The antibody Fv in this study covers a patch of short helices, a loop and neighboring strands on a DUF771 domain-containing protein from Sporolactobacillus, a surface that mixes nonpolar and charged side chains. Structures and outcomes alike are computed, not measured, with each model judged at its binding interface.

Target: MPDVQVIVDNQFLAQEVDKVIGQRLSDMGVGTYWTMQRLEYETGHKRDWIKDHILSDPALFREPRPIAKIVKGQWLFRAKGMSEHLDKLFDQL

Starting Fv: VH: EVQLQQSGAELVRAGSSVKMSCKASGYKSTTLFLNWVKQRPGQGLEWIGYINFDAEVAKYNEKFKGKTTLTVDKSSSTAYMQLRSLTSEDSAVYFCARLYITEYGSPMDYWGQGTTLTVSS VL: DIQMTQTTSSLSASLGDRVTISCRASQDIYNRLNWYQQKPDGTVKLLIYYANKLQSGVPSRFSGSGSGTDYSLTISNLEQEDIATYFCQQEYSLPYTFGGGTKLEIK

The two are predicted to dock like this:
Amino acid sequence: MPDVQVIVDNQFLAQEVDKVIGQRLSDMGVGTYWTMQRLEYETGHKRDWIKDHILSDPALFREPRPIAKIVKGQWLFRAKGMSEHLDKLFDQL
Amino acid sequence: EVQLQQSGAELVRAGSSVKMSCKASGYKSTTLFLNWVKQRPGQGLEWIGYINFDAEVAKYNEKFKGKTTLTVDKSSSTAYMQLRSLTSEDSAVYFCARLYITEYGSPMDYWGQGTTLTVSS
Amino acid sequence: DIQMTQTTSSLSASLGDRVTISCRASQDIYNRLNWYQQKPDGTVKLLIYYANKLQSGVPSRFSGSGSGTDYSLTISNLEQEDIATYFCQQEYSLPYTFGGGTKLEIK
């Protein structure tokens, strides 16, 4: 699903397009973060499997915007980045 | 500033096990991945595996599965490597090294000073 | 496993020289190649990552080049402190693998 990113010299138009895209993705439950529980639901696997097959990949932790991190003892995942990662992982099955 | 301090040299008998440590300090808030690398004279460097501190999961070079176990103690920021069923082939210097995870990849940017293991027959 | 070959195990050069150390991969590794320096005291540091990107704090006389299967580290204006063994390493696929090393000595 190609997202429309409009990069124009007119910064105002770009900001407005980004707001609309961001709102639609948020309304669909995309563009925020997932918990470990949501990741278990999305993958159909339990925490140990997720640790072994997903969290072992350094690519999820790439600065400056890691897909995965721990905040106050809880795993959090960027929904969009994790979905893209899972899509790639599926292709390797 | 990142520092990796490894435990001291070990002299052990063949057939036994050894556990060595790598204590990390000065790293930023990102998840820490630590590699372990073996260096024998004349055989160069071999990657053993890495461990993710936060997830407490490891990936191993297939050659070292069954020989090694990587663990962490998150409270002390210390990684451990256990080698078992030691033989003379295990005599080497062992390094720990941090992955520096960037948009272009994950090189090993900081290395510990190394731990020398000598296995006597 | 991807084999990394450094054909030259040992090099001698004079202060001020330009030297080039070669590294060949057994398959395309898409610039996922790093260079490390190991000093005689055993300490190891990263010099170059992603084939040609200079690590912070490394002198600009070090540079990396290459693509595909063939990569090189170049040291210009050789200095005494450059006495070391140099290793290439691929990170394109697990297991990570290293070249056999090239020991650099000053005449």

The prefixes H: and L: mark the heavy and light chains, and unprefixed residues belong to the target. Numbering runs sequentially along each chain. Each mutant is built on and compared with the parent, the best design so far.

## Mutant 1

H:Phe33Leu/H:Ala55Met/H:Leu99Met/H:Thr102Glu gives a large predicted loss. In the parent, H:Phe33 of CDR-H1 lies against Pro58 and Phe61, H:Leu99 of CDR-H3 meets Pro58, and H:Ala55 of CDR-H2 fits beside Leu55 and Trp75. The H:Thr102 backbone hydrogen-bonds to Arg62. The mutant cannot be placed reliably, but removing a ring and enlarging an alanine could both spoil the fit.

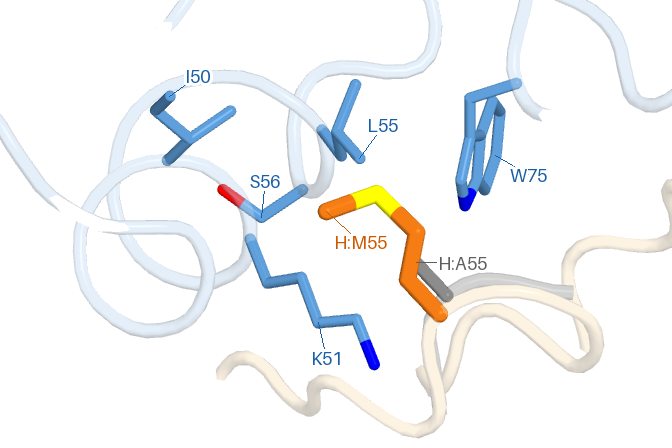
H:Ala55Met overlaid on the parent's pose near Leu55 and Trp75, with the old side chain gray, the new one orange and target residues blue. Here and below, any dashes link polar atoms that lie close in one sampled model; the text counts only contacts that most of the models share.

## Mutant 2

H:Thr31Trp/H:Tyr50Ile/H:Asn52Leu/H:Glu103Asp scores far below the parent. Its binding mode is uncertain. In CDR-H2, H:Tyr50 and H:Asn52 normally hydrogen-bond to the backbones of Ser56 and Leu55, respectively, which aliphatic side chains cannot do. Tryptophan also adds bulk where H:Thr31 touches Phe61.

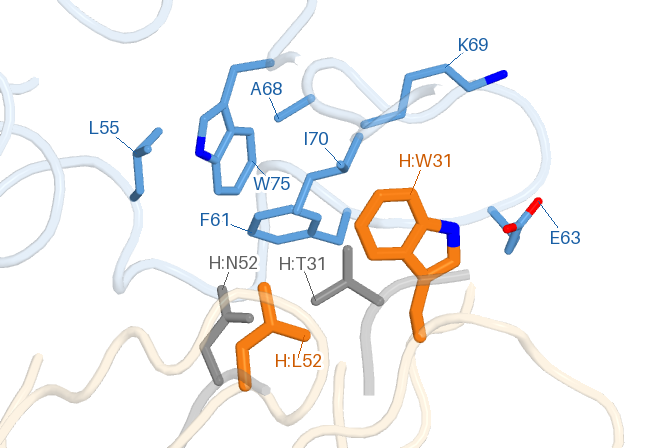
H:Thr31Trp and H:Asn52Leu with Leu55, Phe61, Ile70 and Trp75.

## Mutant 3

H:Thr31Val/H:Tyr100Trp brings a predicted gain and becomes the parent. Valine replaces threonine's hydroxyl with a methyl, keeping the Phe61 contact and adding Trp75. Position H:100 makes no lasting contact before or after, so the nonpolar match at H:31 is the likelier cause. The gain comes although H:Asp54 leaves Trp75, H:Thr102 loses its hydrogen bond, and L:Arg32 approaches the like-charged Arg62.

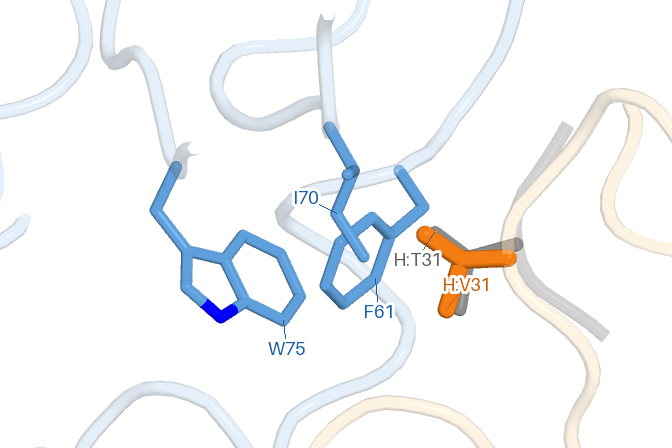
H:Thr31Val with Phe61, Ile70 and Trp75.

## Mutant 4

The calculation strongly disfavors H:Asn52Val/H:Ala55Asp/H:Val57Trp/H:Ser106Phe. No dependable pose emerges. Valine cannot reproduce the hydrogen bond from H:Asn52 to Leu55, and aspartate brings charge to a site beside Leu55 and Trp75. Large rings may also crowd the spots where H:Val57 rests on Lys51, Asp52 and Ser56 and where H:Ser106 grazes Pro58 and Arg62.

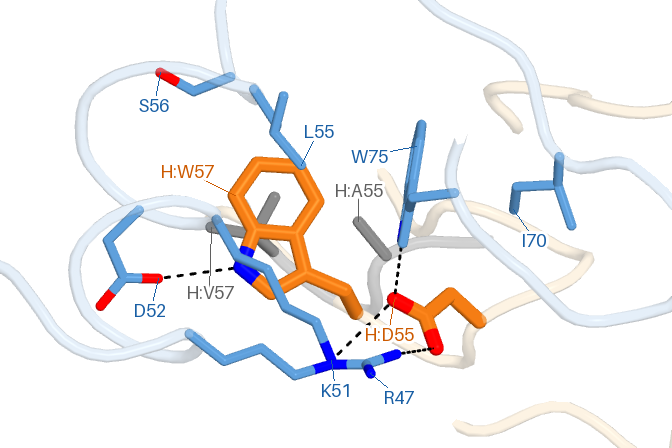
H:Val57Trp and H:Ala55Asp with Lys51, Asp52, Leu55, Ser56 and Trp75.

## Mutant 5

H:Phe33Ser/H:Lys59Arg falls far below the parent. The complex is too uncertain to read. Arginine preserves the charge of H:Lys59, which touches Ser56, whereas serine removes a ring spanning Ser56, Pro58 and Phe61. That lost surface is the more plausible explanation.

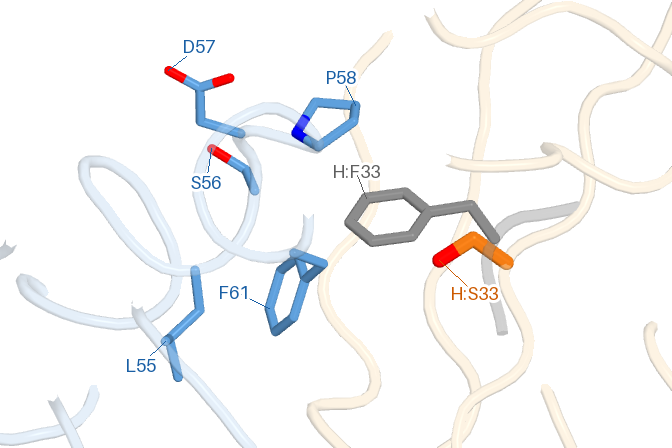
H:Phe33Ser overlaid on the parent's pose near Ser56, Pro58 and Phe61.

## Mutant 6

A large loss is predicted for H:Phe33Leu/H:Tyr50Leu/H:Asp54Gly/H:Leu99Met. Positions H:33, H:50 and H:99 all meet Pro58 in the parent, while H:Asp54 touches Ile70. Proline stacks well against aromatic faces, so exchanging both rings for leucine probably undermines this cluster, although no reliable model shows how.

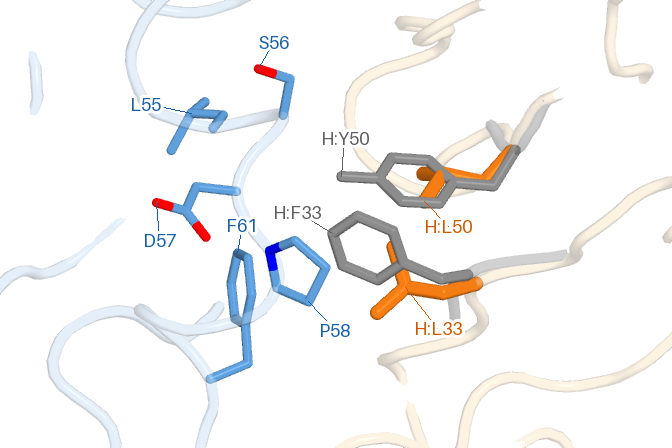
H:Phe33Leu and H:Tyr50Leu overlaid on the parent's pose near Ser56, Pro58 and Phe61.

## Mutant 7

H:Phe53Met/H:Thr102Asn/H:Glu103Arg scores above the parent and replaces it. Where H:Thr102 only brushed Arg62 and Glu63, H:Asn102 hydrogen-bonds to Arg62 through its backbone. H:Arg103 trades glutamate's Pro64 contact for light contact with Arg62 and Glu63, and H:53 stays out of the interface. The restored bond may help, as may removing a negative charge near Glu63.

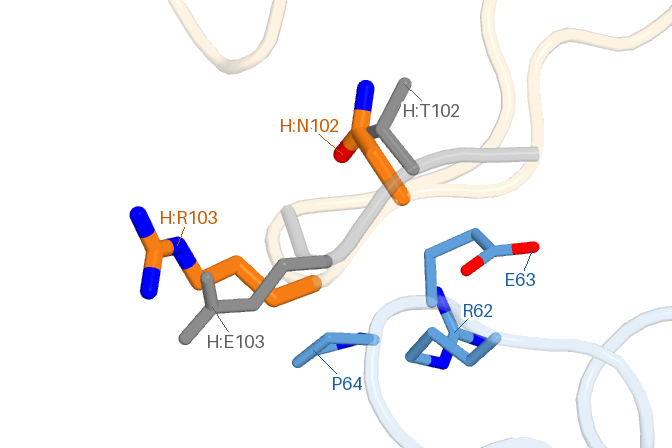
H:Glu103Arg and H:Thr102Asn with Arg62, Glu63 and Pro64.

## Mutant 8

H:Leu32Gln/L:Asn31Lys/L:Asn52Asp scores level with the parent, which is kept. None of these positions, in CDR-H1, CDR-L1 and CDR-L2, consistently touches the target in either form. H:Val31 picks up Ile70 without an evident net benefit.

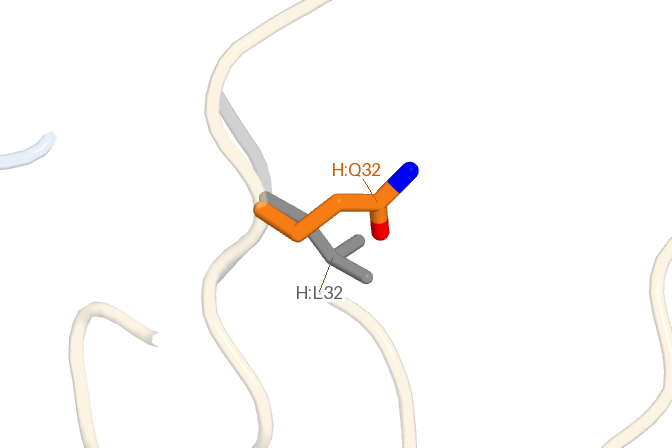
H:Leu32Gln, with no target residue close enough to draw.

## Mutant 9

The prediction is essentially unchanged by H:Thr30Gly/H:Pro107Ala, so neither mutation is retained. Glycine drops a marginal contact with Glu63, and H:107 has no regular partner either way. The H:Gly105 backbone gains a hydrogen bond to Arg62 while H:Phe33 loses touch with Asp57, changes that may cancel.

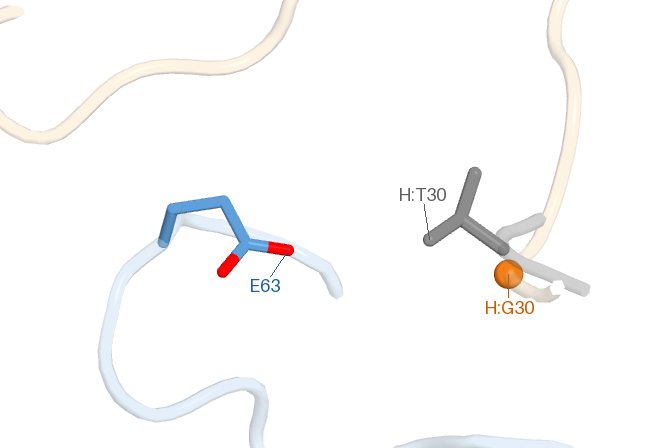
H:Thr30Gly with Glu63.

## Mutant 10

H:Phe33Asn/H:Gly105Leu is heavily disfavored by the calculation. Its placement on the target is unresolved. A small amide is a poor substitute for the ring covering Ser56, Asp57, Pro58 and Phe61. Leucine may also restrict the CDR-H3 backbone where glycine skims Arg62.

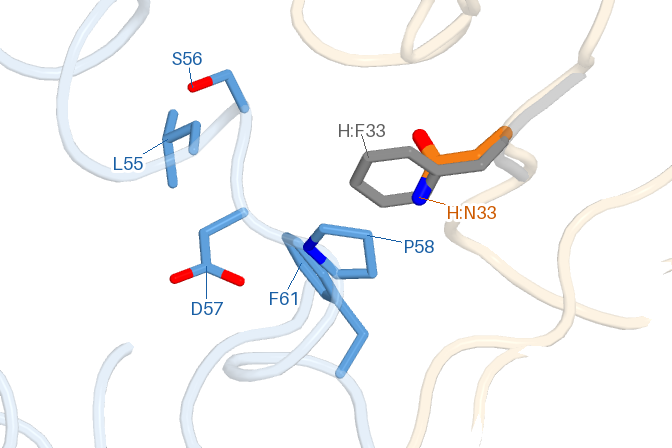
H:Phe33Asn overlaid on the parent's pose near Ser56, Asp57, Pro58 and Phe61.

## Mutant 11

With H:Phe33Leu/H:Asp54Asn/H:Tyr104Asn/H:Gly105Asp, the predicted loss is again large. H:Tyr104 and H:Gly105 only graze Arg62 in the parent, and asparagine resembles the H:Asp54 it replaces beside Ile70. Suspicion therefore falls on the missing H:Phe33 ring, though without a trustworthy pose the other mutations cannot be cleared.

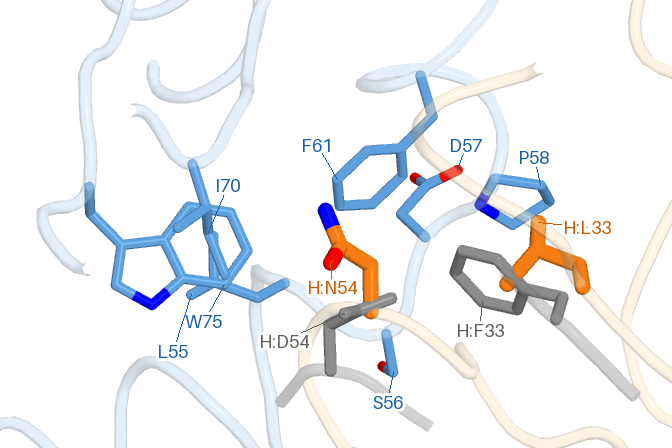
H:Phe33Leu and H:Asp54Asn with Pro58, Phe61, Ile70 and Trp75.

## Mutant 12

H:Thr30Ser/H:Phe33Leu/H:Ala55Ile scores far below the parent. Here the contacts can be read, and H:Leu33 hardly reaches Pro58 and Phe61. H:Ser30 still brushes Glu63, while H:Ile55 keeps Leu55 and Trp75 and adds Lys51. However, H:Tyr50 and H:Asn52 lose their hydrogen bonds, and H:Tyr50 leaves Pro58. New contacts from H:Val31 to Ile70 and H:Trp100 to Glu63 do not compensate. The smaller H:33, the larger H:55 or both apparently unseat CDR-H2.

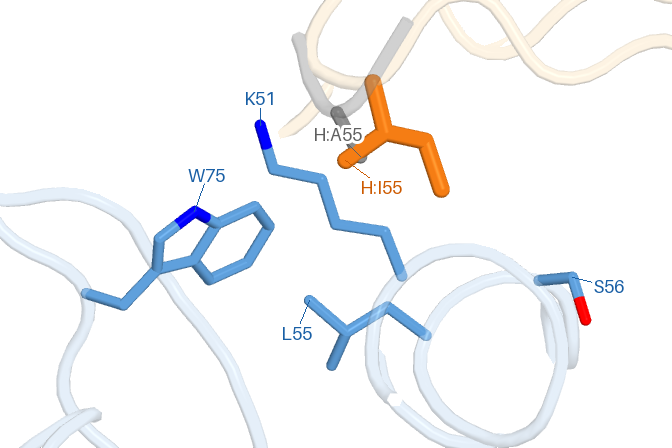
H:Ala55Ile with Lys51, Leu55, Ser56 and Trp75.

## Mutant 13

The calculation favors H:Ser29Phe/H:Leu32Gln/H:Ser106Asn/L:Glu91Asp, making it the new parent. Only H:106 among these positions engages the target. Serine merely grazed Arg62, whereas the longer asparagine hydrogen-bonds to it. The H:Gly105 backbone also bonds to Arg62, and H:Val31 reaches Ile70. Each of those two contacts appeared earlier without a gain, which points to H:Asn106, although indirect effects of the other mutations remain possible.

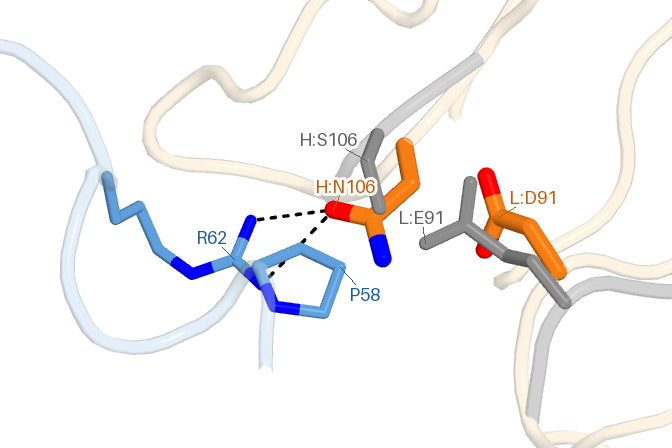
H:Ser106Asn and L:Glu91Asp with Pro58 and Arg62.

## Mutant 14

H:Val31Tyr/H:Tyr50Leu/H:Val57Thr/H:Lys59Tyr produces a steep predicted loss. The mutant finds no well-defined position. Tyrosine may be too large for the H:Val31 site among Phe61, Ile70 and Trp75. Meanwhile, all the CDR-H2 mutations alter neighbors of Ser56, and H:Leu50 lacks the hydroxyl needed to bond to its backbone.

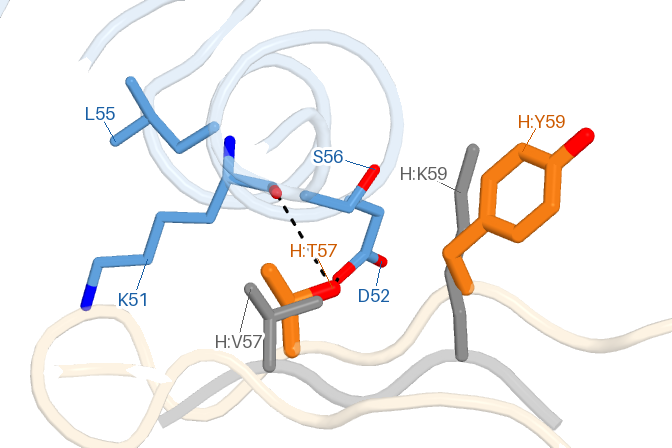
H:Val57Thr and H:Lys59Tyr with Lys51, Asp52, Leu55 and Ser56.

## Mutant 15

H:Val31Thr/H:Tyr50Asn/H:Val57Gln/H:Lys59Thr also scores far below the parent. The Fv shifts on the target, with H:Thr31 touching Glu63 instead of the nonpolar cluster and H:Asn50 disengaged. H:Gln57 hydrogen-bonds to the Lys51 backbone, H:Thr59 keeps Ser56, and H:Asn106 meets Pro58. But H:Asn52 loses Leu55, H:Phe33 loses Ser56, and H:Asp54 loses Ile70. A new hydrogen bond seems worth little when established anchors give way.

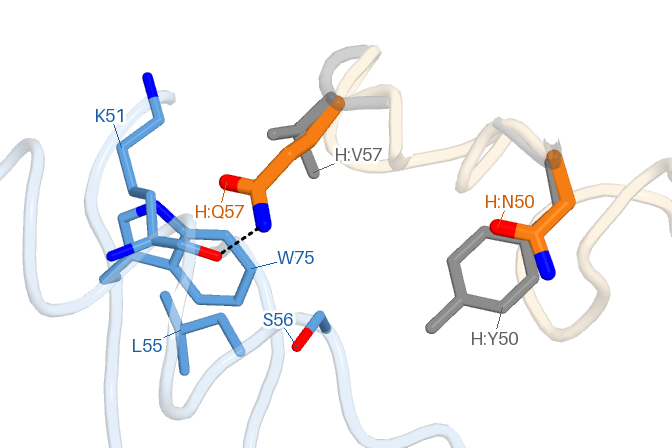
H:Val57Gln and H:Tyr50Asn with Lys51, Leu55, Ser56 and Trp75, the parent overlaid on the mutant's pose.

## Mutant 16

A large predicted loss follows H:Val31Lys/H:Arg103Gln/L:Arg32Tyr. Lysine, poorly suited to Phe61, Ile70 and Trp75, loses hold of them all. H:Gln103 gives up the parent's main-chain hydrogen bond with Glu63 and only brushes Arg62. H:Ile101 likewise loses its bond to Glu63, and H:Gly105 and H:Asn106 lose theirs to Arg62. L:Tyr32 removes the like-charge pairing with Arg62, but any relief appears to be outweighed.

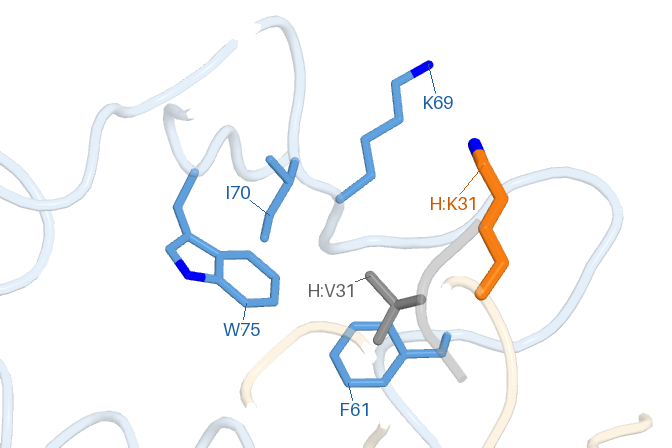
H:Val31Lys with Phe61, Lys69, Ile70 and Trp75.

## Mutant 17

H:Val31Pro/H:Tyr50Ser is strongly disfavored by the calculation. Proline retains Phe61 and Trp75 but not Ile70, and H:Ile101 loses its main-chain bond with Glu63. H:Ser50 contacts neither Ser56 nor Pro58, suggesting that a hydroxyl is useful here only with tyrosine's ring and reach.

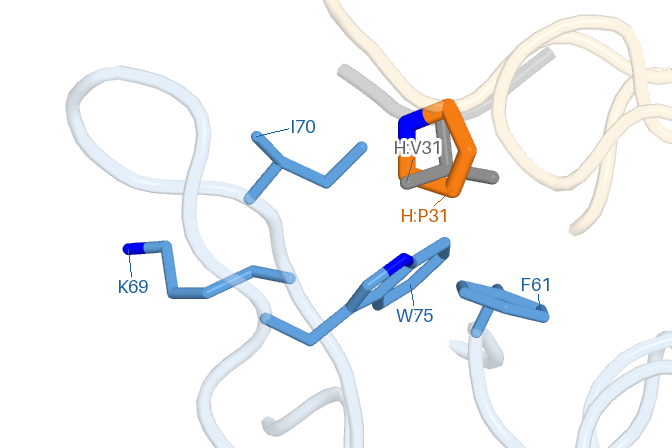
H:Val31Pro with Phe61, Lys69, Ile70 and Trp75.

## The resulting design

Mutant 13 is the best design overall, combining its own mutations with those of mutants 3 and 7. It scores far above the starting Fv, and its interface is predicted with confidence.

Final Fv: VH: EVQLQQSGAELVRAGSSVKMSCKASGYKFTVQFLNWVKQRPGQGLEWIGYINMDAEVAKYNEKFKGKTTLTVDKSSSTAYMQLRSLTSEDSAVYFCARLWINRYGNPMDYWGQGTTLTVSS VL: DIQMTQTTSSLSASLGDRVTISCRASQDIYNRLNWYQQKPDGTVKLLIYYANKLQSGVPSRFSGSGSGTDYSLTISNLEQEDIATYFCQQDYSLPYTFGGGTKLEIK

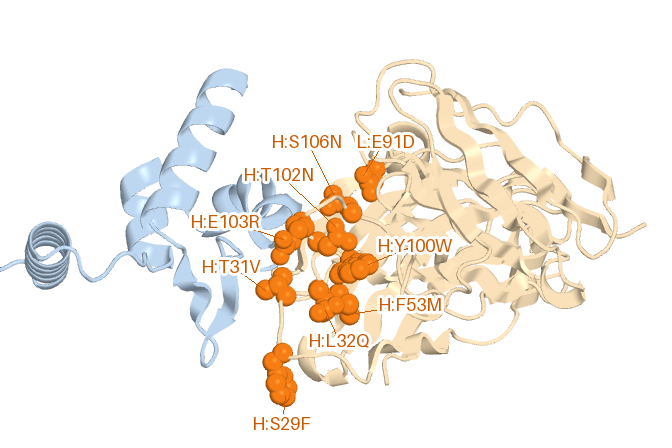
The final complex, with the target pale blue, the Fv pale orange and side chains that differ from the start shown as orange spheres.

## What the predictions favor

The heavy chain carries the modelled interface. Because every mutant combines mutations, the preferences at individual positions are inferences.

Around Pro58, the predictions favor the aromatic rings of H:Phe33 and H:Tyr50, supported by H:Leu99 and H:Ile101. Every mutant that replaces either ring suffers a large predicted loss. Beside them, Phe61, Ile70 and Trp75 appear to suit a compact nonpolar side chain, valine at H:31.

Along the helix bearing Leu55 and Ser56, the favored arrangement keeps H:Tyr50 and H:Asn52 hydrogen-bonded to the target backbone, with the small H:Ala55 and H:Val57 alongside. At Arg62 and Glu63, it uses the CDR-H3 backbone at H:Ile101, H:Asn102, H:Arg103 and H:Gly105, together with an amide side chain at H:Asn106.

The calculations argue against removing the rings at H:33 and H:50, adding bulk or charge at H:31 and H:55, and placing an aliphatic side chain at H:52. Mutants confined to peripheral positions make little predicted difference.